The target was a bacterial GlcG-related protein annotated to adenosylcobalamin biosynthesis.

Target sequence: MTRRTFITILVLTASYSPVSAQTLQNFVFLNAELSVQMALKAVHDCQEKGYNVSAAVMNREGRLTAFARNPMASPMTSEIAQGKAYASSMTMVASGNLDLIESPALGYPEGIVPTQGGLPFSAGGRFLGGIGVSGAPSEIDEECAQAAIDAVADDLEFAE

Starting minibinder sequence: MREDIRKWFEAFLRKVYEGDEEKVKIFMEALDKILDKLEKGEISLEEVKDIIDEEYEEYLEKDENGNLKVDPEQAHGVFNLMGLLVYHAYKKAQ

This is the structural model for those sequences.
Amino acid sequence: MTRRTFITILVLTASYSPVSAQTLQNFVFLNAELSVQMALKAVHDCQEKGYNVSAAVMNREGRLTAFARNPMASPMTSEIAQGKAYASSMTMVASGNLDLIESPALGYPEGIVPTQGGLPFSAGGRFLGGIGVSGAPSEIDEECAQAAIDAVADDLEFAE
Amino acid sequence: MREDIRKWFEAFLRKVYEGDEEKVKIFMEALDKILDKLEKGEISLEEVKDIIDEEYEEYLEKDENGNLKVDPEQAHGVFNLMGLLVYHAYKKAQ
């Protein structure tokens, strides 16, 4: 509750600047603490479902901000989770929705894993990035990613 | 190669802007302007990144009040993907 009050006041004062609305752009970036919480929550949620996964969180620029791996998860899950997070961070859509884009001649840009398990996330109408999970069936990977988003949702709503 | 880039990007835009043909058109026109400059040698592949970071709003249609017709925050994200796609296509052609 106290953190919400401080953040709300600060954001409101910045939003009321009369000089700059159309000449300056402010982008919001998720901090490292919440990014780590998301990655850990995804790993935990999948573990409770009986699966050992890796989870990666990337910001709106496609840069890794957190990574967590159940030590029993396959080594390949590290790269795949990051590729799903990158896919959602760069395209702003779920990584499972990218396999519907017909691009036979071009394929996908390097680093994108276009399979289910990655989700974009936002707060207050501000795009924040993508989370990717690998190591379970793809539907479960995505459920774990969603659980991570849900776990920080209150913090994101009140961080403005 | 240009048509492949355009097909990919249009399919993506239709995912992001479902049913909003005006926004799809705005971003497709921006892509075409950048591709025109690349083909004419007016910019290099490396300079596409500078356009995305510093000049992307100049490629977007504005209303009569000077405001962008698309949300600037989402537009920056769309331009990041545009640059990634263009770079990917040019590297693959080598």

All structures and binding outcomes here were predicted by computation, not measured.

Computationally, the binder carrying leucine in place of Phe12 (helix 1) and threonine in place of Gly77 (helix 4) bound favorably compared with the starting design. Leu12 kept phenylalanine's contact with the target's Thr91 and added Val93. Glycine, lacking a side chain, had only grazed the target, whereas Thr77 hydrogen-bonded to its Arg60 and rested against Met92 and Phe127. Threonine's hydroxyl and methyl plausibly suited this partly polar, partly greasy patch, though either mutation could have driven the gain. This variant became the running best.

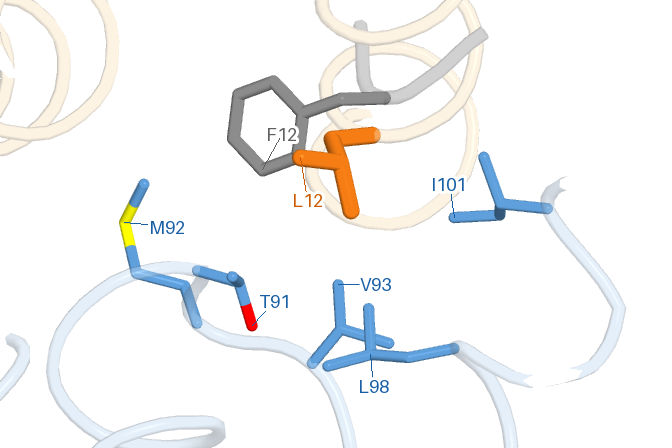
Leucine (orange) in place of Phe12 (gray), with the target's Thr91, Val93 and nearby residues in blue. Throughout, dashed lines are the polar contacts of just the one model drawn; the text counts only contacts that most of the models share.

The mutant with phenylalanine in place of Leu12, arginine in place of Lys15 and proline in place of Leu85 was expected to bind far less avidly than the running best. No reliable complex emerged. Binder residues 12 and 15 had both touched the target's Val93. Since the starting design accommodated Phe12, proline was the stronger suspect: it cannot donate a backbone hydrogen bond and may have disrupted helix 4.

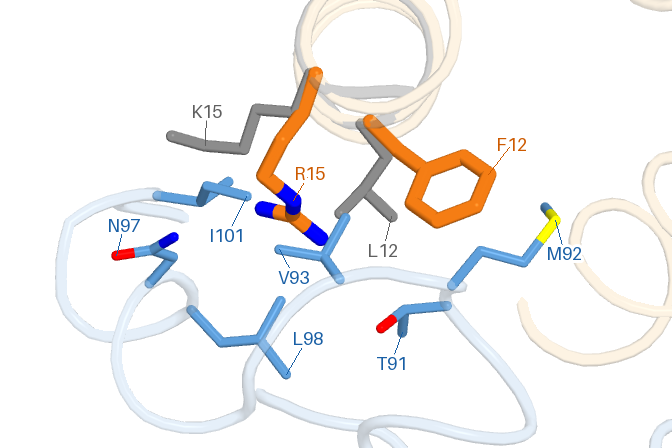
Phenylalanine in place of Leu12 and arginine in place of Lys15, overlaid on the earlier pose near the target's Val93.

In silico, phenylalanine in place of Trp8, glutamate in place of Asn67, leucine in place of Pro72 and arginine in place of His76 lowered affinity sharply. The binder could not be placed with confidence. Its Trp8, in helix 1, had lain against the target's Ile101, Tyr108 and Pro109, a nonpolar surface that a smaller ring might cover poorly. His76, in helix 4, had contacted the target's Phe27, while Pro72 and the loop residue Asn67 had made little or no contact.

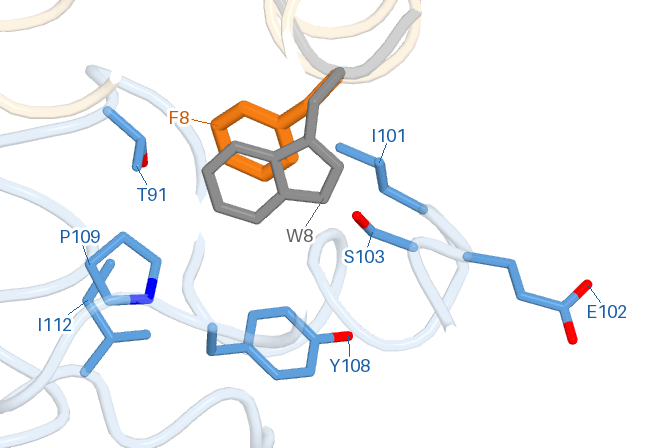
Phenylalanine in place of Trp8, overlaid on the earlier pose beside the target's Ile101, Tyr108 and Pro109.

For this binder, isoleucine in place of Val78, glycine in place of His88 and glutamate in place of Lys92, all in helix 4, were predicted to hinder binding severely. The model found no dependable pose. His88 had nestled against the target's Leu106, Tyr108 and Pro109, and both it and Lys92 had hydrogen-bonded to that segment's backbone. Glycine removed the ring and glutamate reversed a charge, probably undermining this anchor.

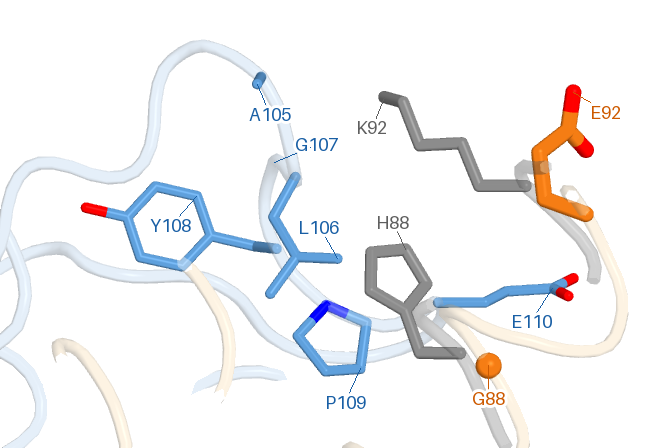
Glycine in place of His88 and glutamate in place of Lys92, overlaid on the earlier pose near the target's Leu106 and Tyr108.

With phenylalanine in place of Trp8, arginine in place of Lys15, phenylalanine in place of Glu73 and arginine in place of His76, the modelled binder appeared to bind much less tightly. Its position was unresolved. Glu73, in helix 4, had formed a salt bridge with the target's Arg126 and a hydrogen bond to the Val28 backbone. A phenyl ring could supply neither, although the other mutations may also have contributed.

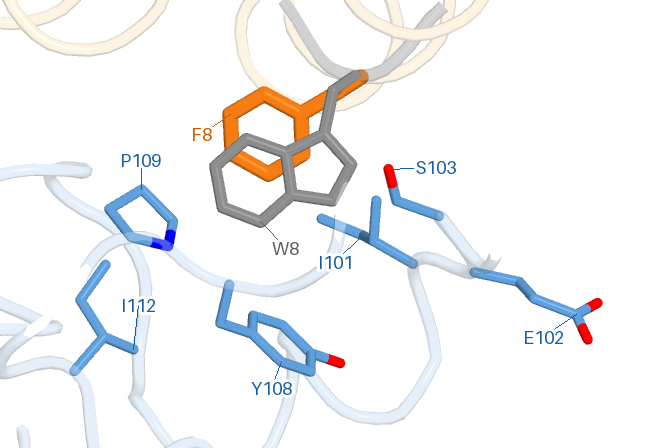
Phenylalanine in place of Trp8, overlaid on the earlier pose near the target's Ile101, Ser103 and Tyr108.

Computationally, the binder carrying glutamate in place of Trp8, histidine in place of Val16 and tryptophan in place of Val78 bound very unfavorably compared with the running best. No trustworthy structure resulted. Glutamate put a charge where tryptophan had covered nonpolar target side chains, likely a costly exchange. Both valines had been near the target's Met92, where larger rings may have been crowded.

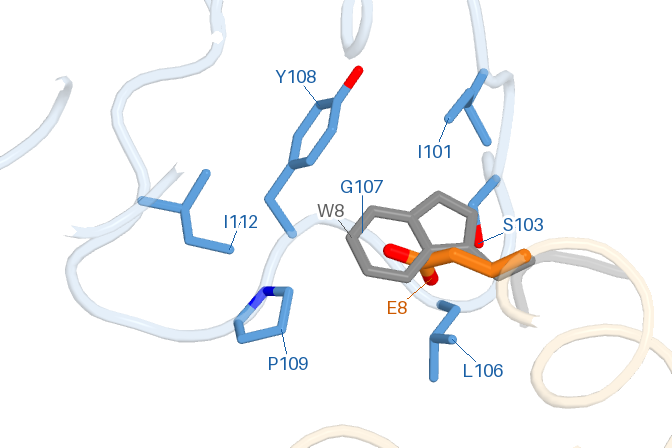
Glutamate in place of Trp8, overlaid on the earlier pose among the target's Ile101, Tyr108 and Pro109.

The mutant with glutamine in place of His76 and tyrosine in place of Thr77 was predicted to bind far less avidly than the running best. Tyr77 preserved threonine's contacts with the target's Arg60, Met92 and Phe127, but Gln76 lost histidine's hold on Phe27. The binder's Glu73 also let go of Phe27 and Val28, while gaining a salt bridge to Arg60. Losing one ring, or wedging in another, may have loosened this end of helix 4.

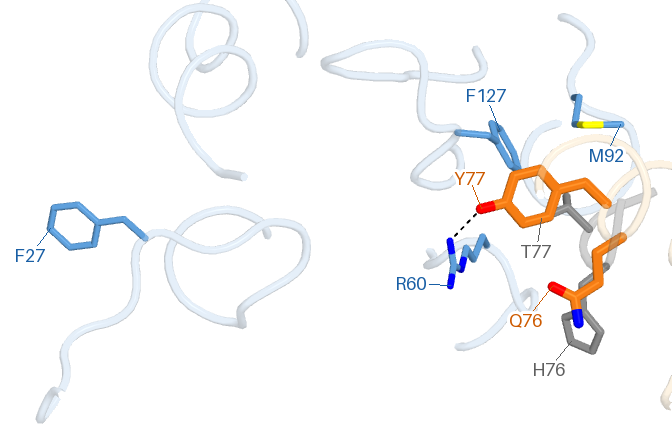
Glutamine in place of His76 and tyrosine in place of Thr77, with the target's Phe27, Arg60, Met92 and Phe127.

In silico, leucine in place of Asp4, aspartate in place of Glu73, arginine in place of His76 and lysine in place of Leu81 greatly lowered affinity. The complex was too uncertain to interpret. Aspartate kept the charge at binder position 73 but shortened its reach, and lysine introduced a charge where leucine had met the target's Thr91. Either could have hurt, as could disturbing the contacts of Asp4 and His76 with the target's Leu106 and Phe27.

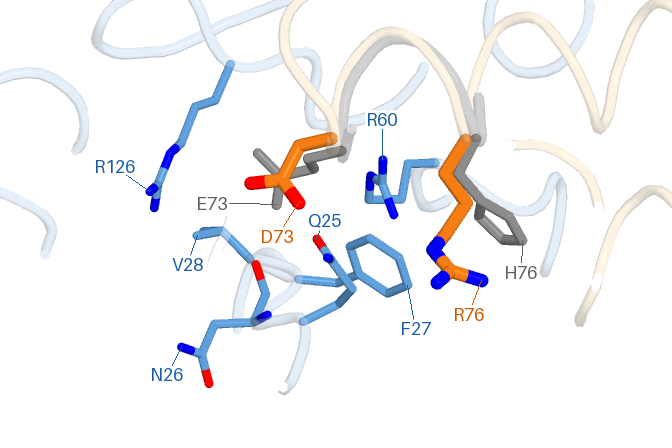
Aspartate in place of Glu73 and arginine in place of His76, overlaid on the earlier pose near the target's Phe27 and Arg126.

For this binder, aspartate in place of Asn67 and glycine in place of Thr77 were expected to hinder binding greatly. No convincing pose remained. Glycine gave up the side chain that had engaged the target's Arg60, Met92 and Phe127. Yet the starting design had docked with Gly77, so the loop mutation might also have mattered, despite Asn67 having no stable target contact.

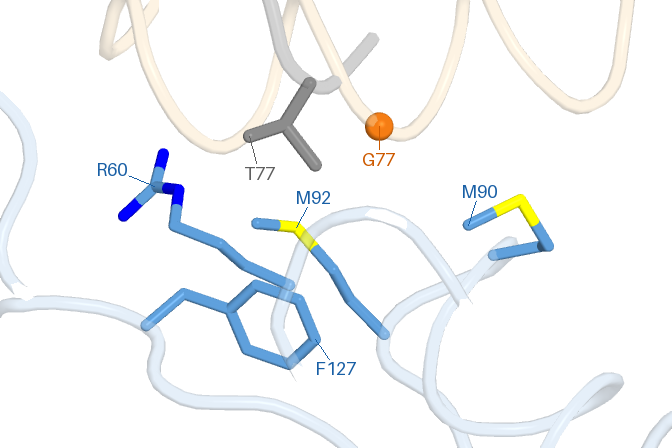
Glycine in place of Thr77, near the target's Arg60, Met92 and Phe127.

With valine in place of Asp4 and isoleucine in place of Val78, the modelled binder appeared to bind less tightly. Val4, in helix 1, still touched the target's Leu106, and Ile78 met Met92 more fully than valine had. The binder's Lys92, however, lost its hydrogen bond to the Leu106 backbone. That loss may have contributed, and the extra nonpolar contact brought no net benefit.

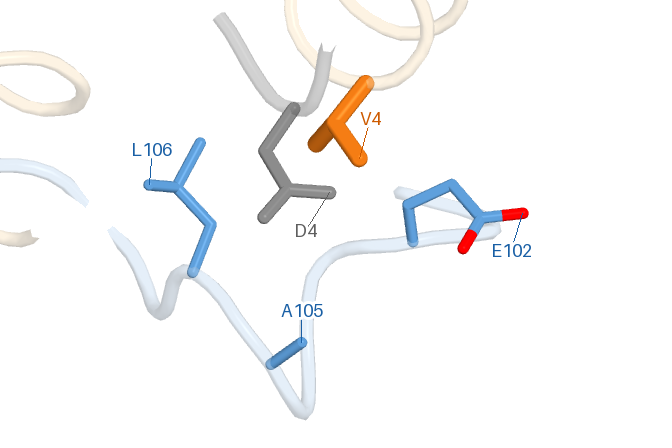
Valine in place of Asp4, beside the target's Glu102, Ala105 and Leu106.

Computationally, the binder carrying arginine in place of Lys15, glutamine in place of Tyr56, aspartate in place of Glu73 and isoleucine in place of Leu84 bound much less favorably than the running best. Its docking was unreliable. Aspartate may again have been too short to bridge the target's Val28 and Arg126. Isoleucine, branched close to the backbone, might also have fitted poorly where Leu84 had met the target's Met90 and Pro109.

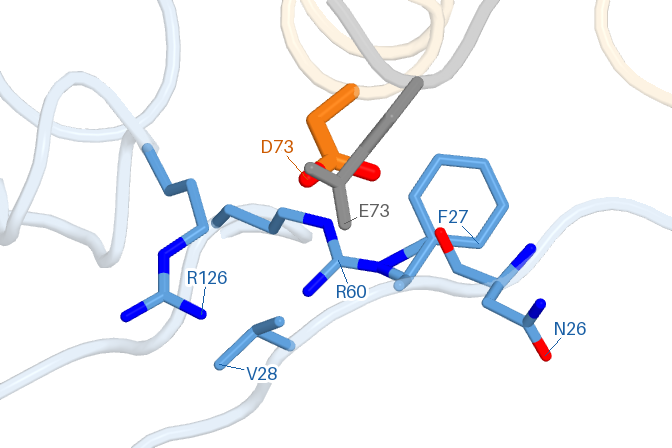
Aspartate in place of Glu73, near the target's Val28, Arg60 and Arg126.

The mutant with tyrosine in place of Trp8, valine in place of Asn67 and tyrosine in place of His88 was expected to bind far less avidly than the running best. No binding mode stood out. Trp8 and His88 had shared the target's Tyr108 and Pro109. Both replacements were aromatic, suggesting that ring shape and hydrogen-bond geometry mattered here, though the loop mutation was a possible cause too.

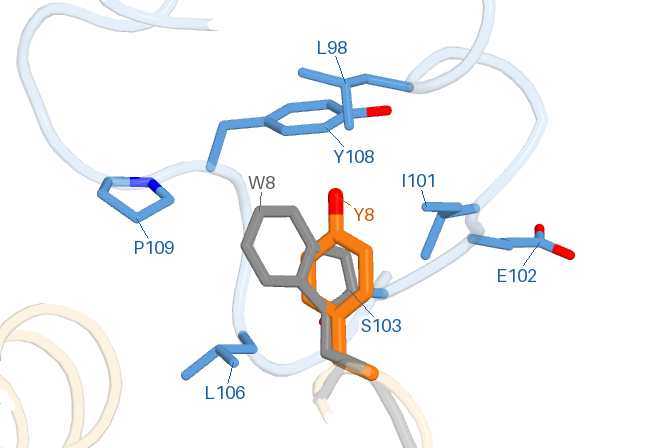
Tyrosine in place of Trp8, overlaid on the earlier pose beside the target's Ile101, Tyr108 and Pro109.

In silico, phenylalanine in place of Ile51, glutamate in place of Gln74, methionine in place of Val78 and phenylalanine in place of Leu81 raised affinity. Leu81 had contacted only the target's Thr91, whereas Phe81 also reached Met90, Pro109 and Ile112. Flexible Met78 settled against the target's Thr91 and Met92, where valine had only skimmed Met92. Glu74 brushed that methionine too, and Phe51, in helix 3, stayed off the interface. Fuller coverage of this largely nonpolar patch was a plausible explanation. All four mutations entered the running best.

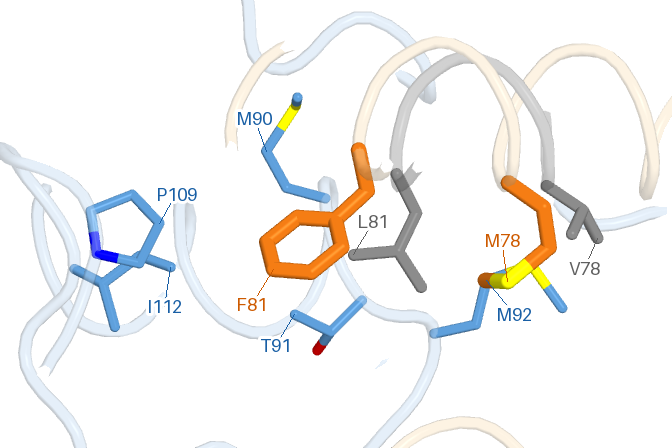
Methionine in place of Val78 and phenylalanine in place of Leu81, with the target's Met90, Thr91, Met92, Pro109 and Ile112.

For this binder, glutamine in place of Asn67 and tryptophan in place of Leu84 were predicted to hinder binding severely. Gln67 remained away from the target. Trp84 kept leucine's contact with the target's Pro109 and traded Tyr86 for Met90 and Glu110, while helix 1 gained contacts with the target's Ile101. These contacts did not explain the decline, although the bulky ring may have strained the fit.

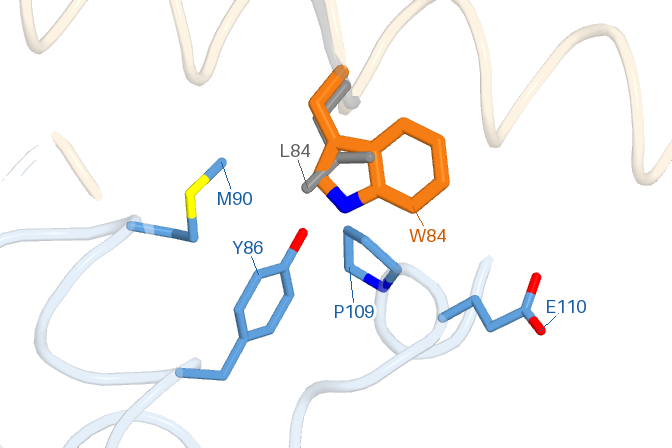
Tryptophan in place of Leu84, among the target's Tyr86, Met90, Pro109 and Glu110.

With glutamine in place of Glu54, glycine in place of Leu84, tyrosine in place of His88 and arginine in place of Lys92, the modelled binder appeared to bind far less tightly. No credible arrangement was found. Glu54 had lain off the interface, but the other three had gripped the target around Leu106 and Pro109. Glycine may have left a gap and weakened helix 4, and tyrosine may have been unable to reproduce histidine's bond to the target backbone.

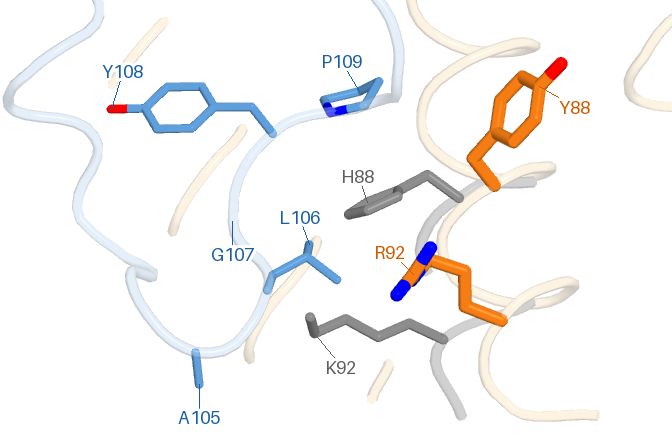
Tyrosine in place of His88 and arginine in place of Lys92, overlaid on the earlier pose near the target's Leu106 and Pro109.

Computationally, the binder carrying leucine in place of Tyr56, glycine in place of Asp63 and isoleucine in place of Val86 bound favorably compared with the running best. None of these positions, two in helix 3 and one in helix 4, held a lasting target contact before or after. Elsewhere, the binder's Lys15 regained the target's Val93 and Glu73 reached Phe127, while Leu84 left Tyr86. The benefit was presumably indirect, and all three mutations were carried forward.

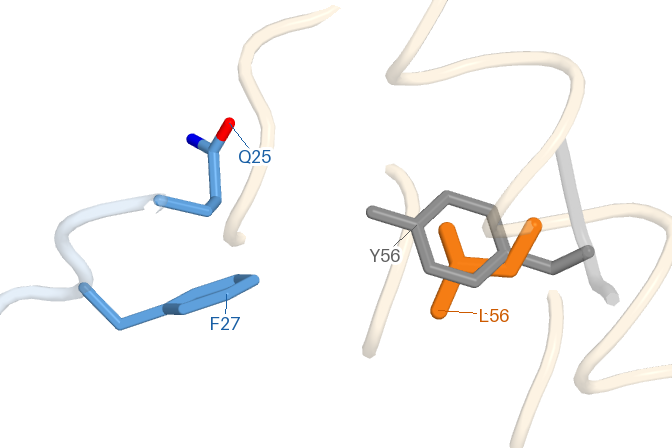
Leucine in place of Tyr56, with the target's Gln25 and Phe27.

The mutant with tryptophan in place of Glu73 and tryptophan in place of Lys92 was predicted to bind far less avidly than the running best. Trp73 still touched the target's Arg60 and Arg126, but the salt bridge, the Val28 hydrogen bond and the contacts with Phe27 and Phe127 disappeared. Trp92 lost lysine's contact with the target's Leu106. Bulk was apparently no substitute for these slender, charged side chains.

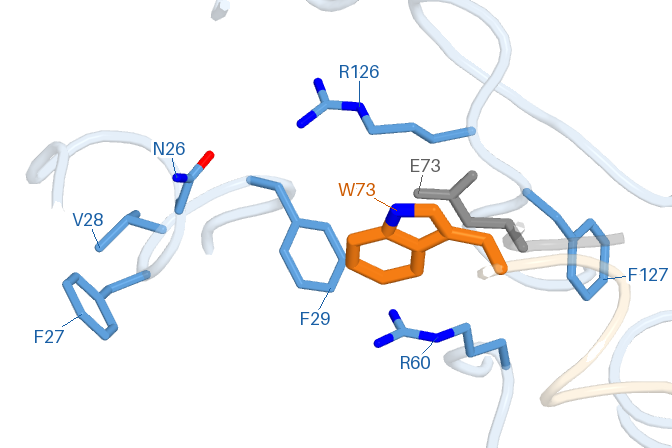
Tryptophan in place of Glu73, near the target's Phe27, Val28, Arg60 and Arg126.

The best design overall was therefore the variant that added Leu56, Gly63 and Ile86 to the earlier Leu12, Phe51, Glu74, Thr77, Met78 and Phe81. Its interface was modelled confidently, and its predicted binding was far better than that of the starting design.

Final sequence: MREDIRKWFEALLRKVYEGDEEKVKIFMEALDKILDKLEKGEISLEEVKDFIDEELEEYLEKGENGNLKVDPEEAHTMFNFMGLLIYHAYKKAQ

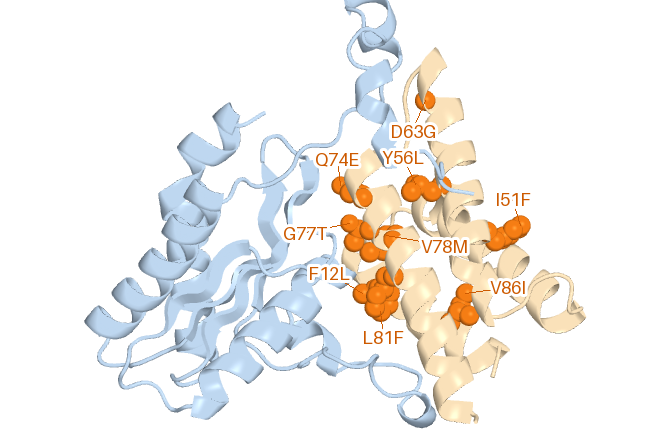
The whole final complex, with the target pale blue, the binder pale orange and side chains that differ from the start as orange spheres.

The predictions favored a binder that engaged three regions of the target through helices 1 and 4, although no mutation was tested alone. Along the target's Leu106 to Pro109, they favored the binder's Trp8 and His88, whose rings both covered nonpolar surface and hydrogen-bonded to backbone, supported by Leu84 and Lys92. Over the target's Met90 to Val93, they favored hydrophobic Leu12, Val16, Met78 and Phe81, with Lys15 alongside. Around the target's Phe27, Arg60, Arg126 and Phe127, they favored a full-length acidic side chain at binder position 73, histidine at 76 and compact threonine at 77.

The predictions argued against replacing Trp8, Glu73, His76 or His88, even with similar residues. They also suggested avoiding charge at binder position 81, proline at 85, glycine at 84 or 88, and tryptophan at 78, 84 or 92. Every variant that altered the binder's Asn67 fared poorly, so that loop residue seemed safest left alone, even though it made no steady contact with the target.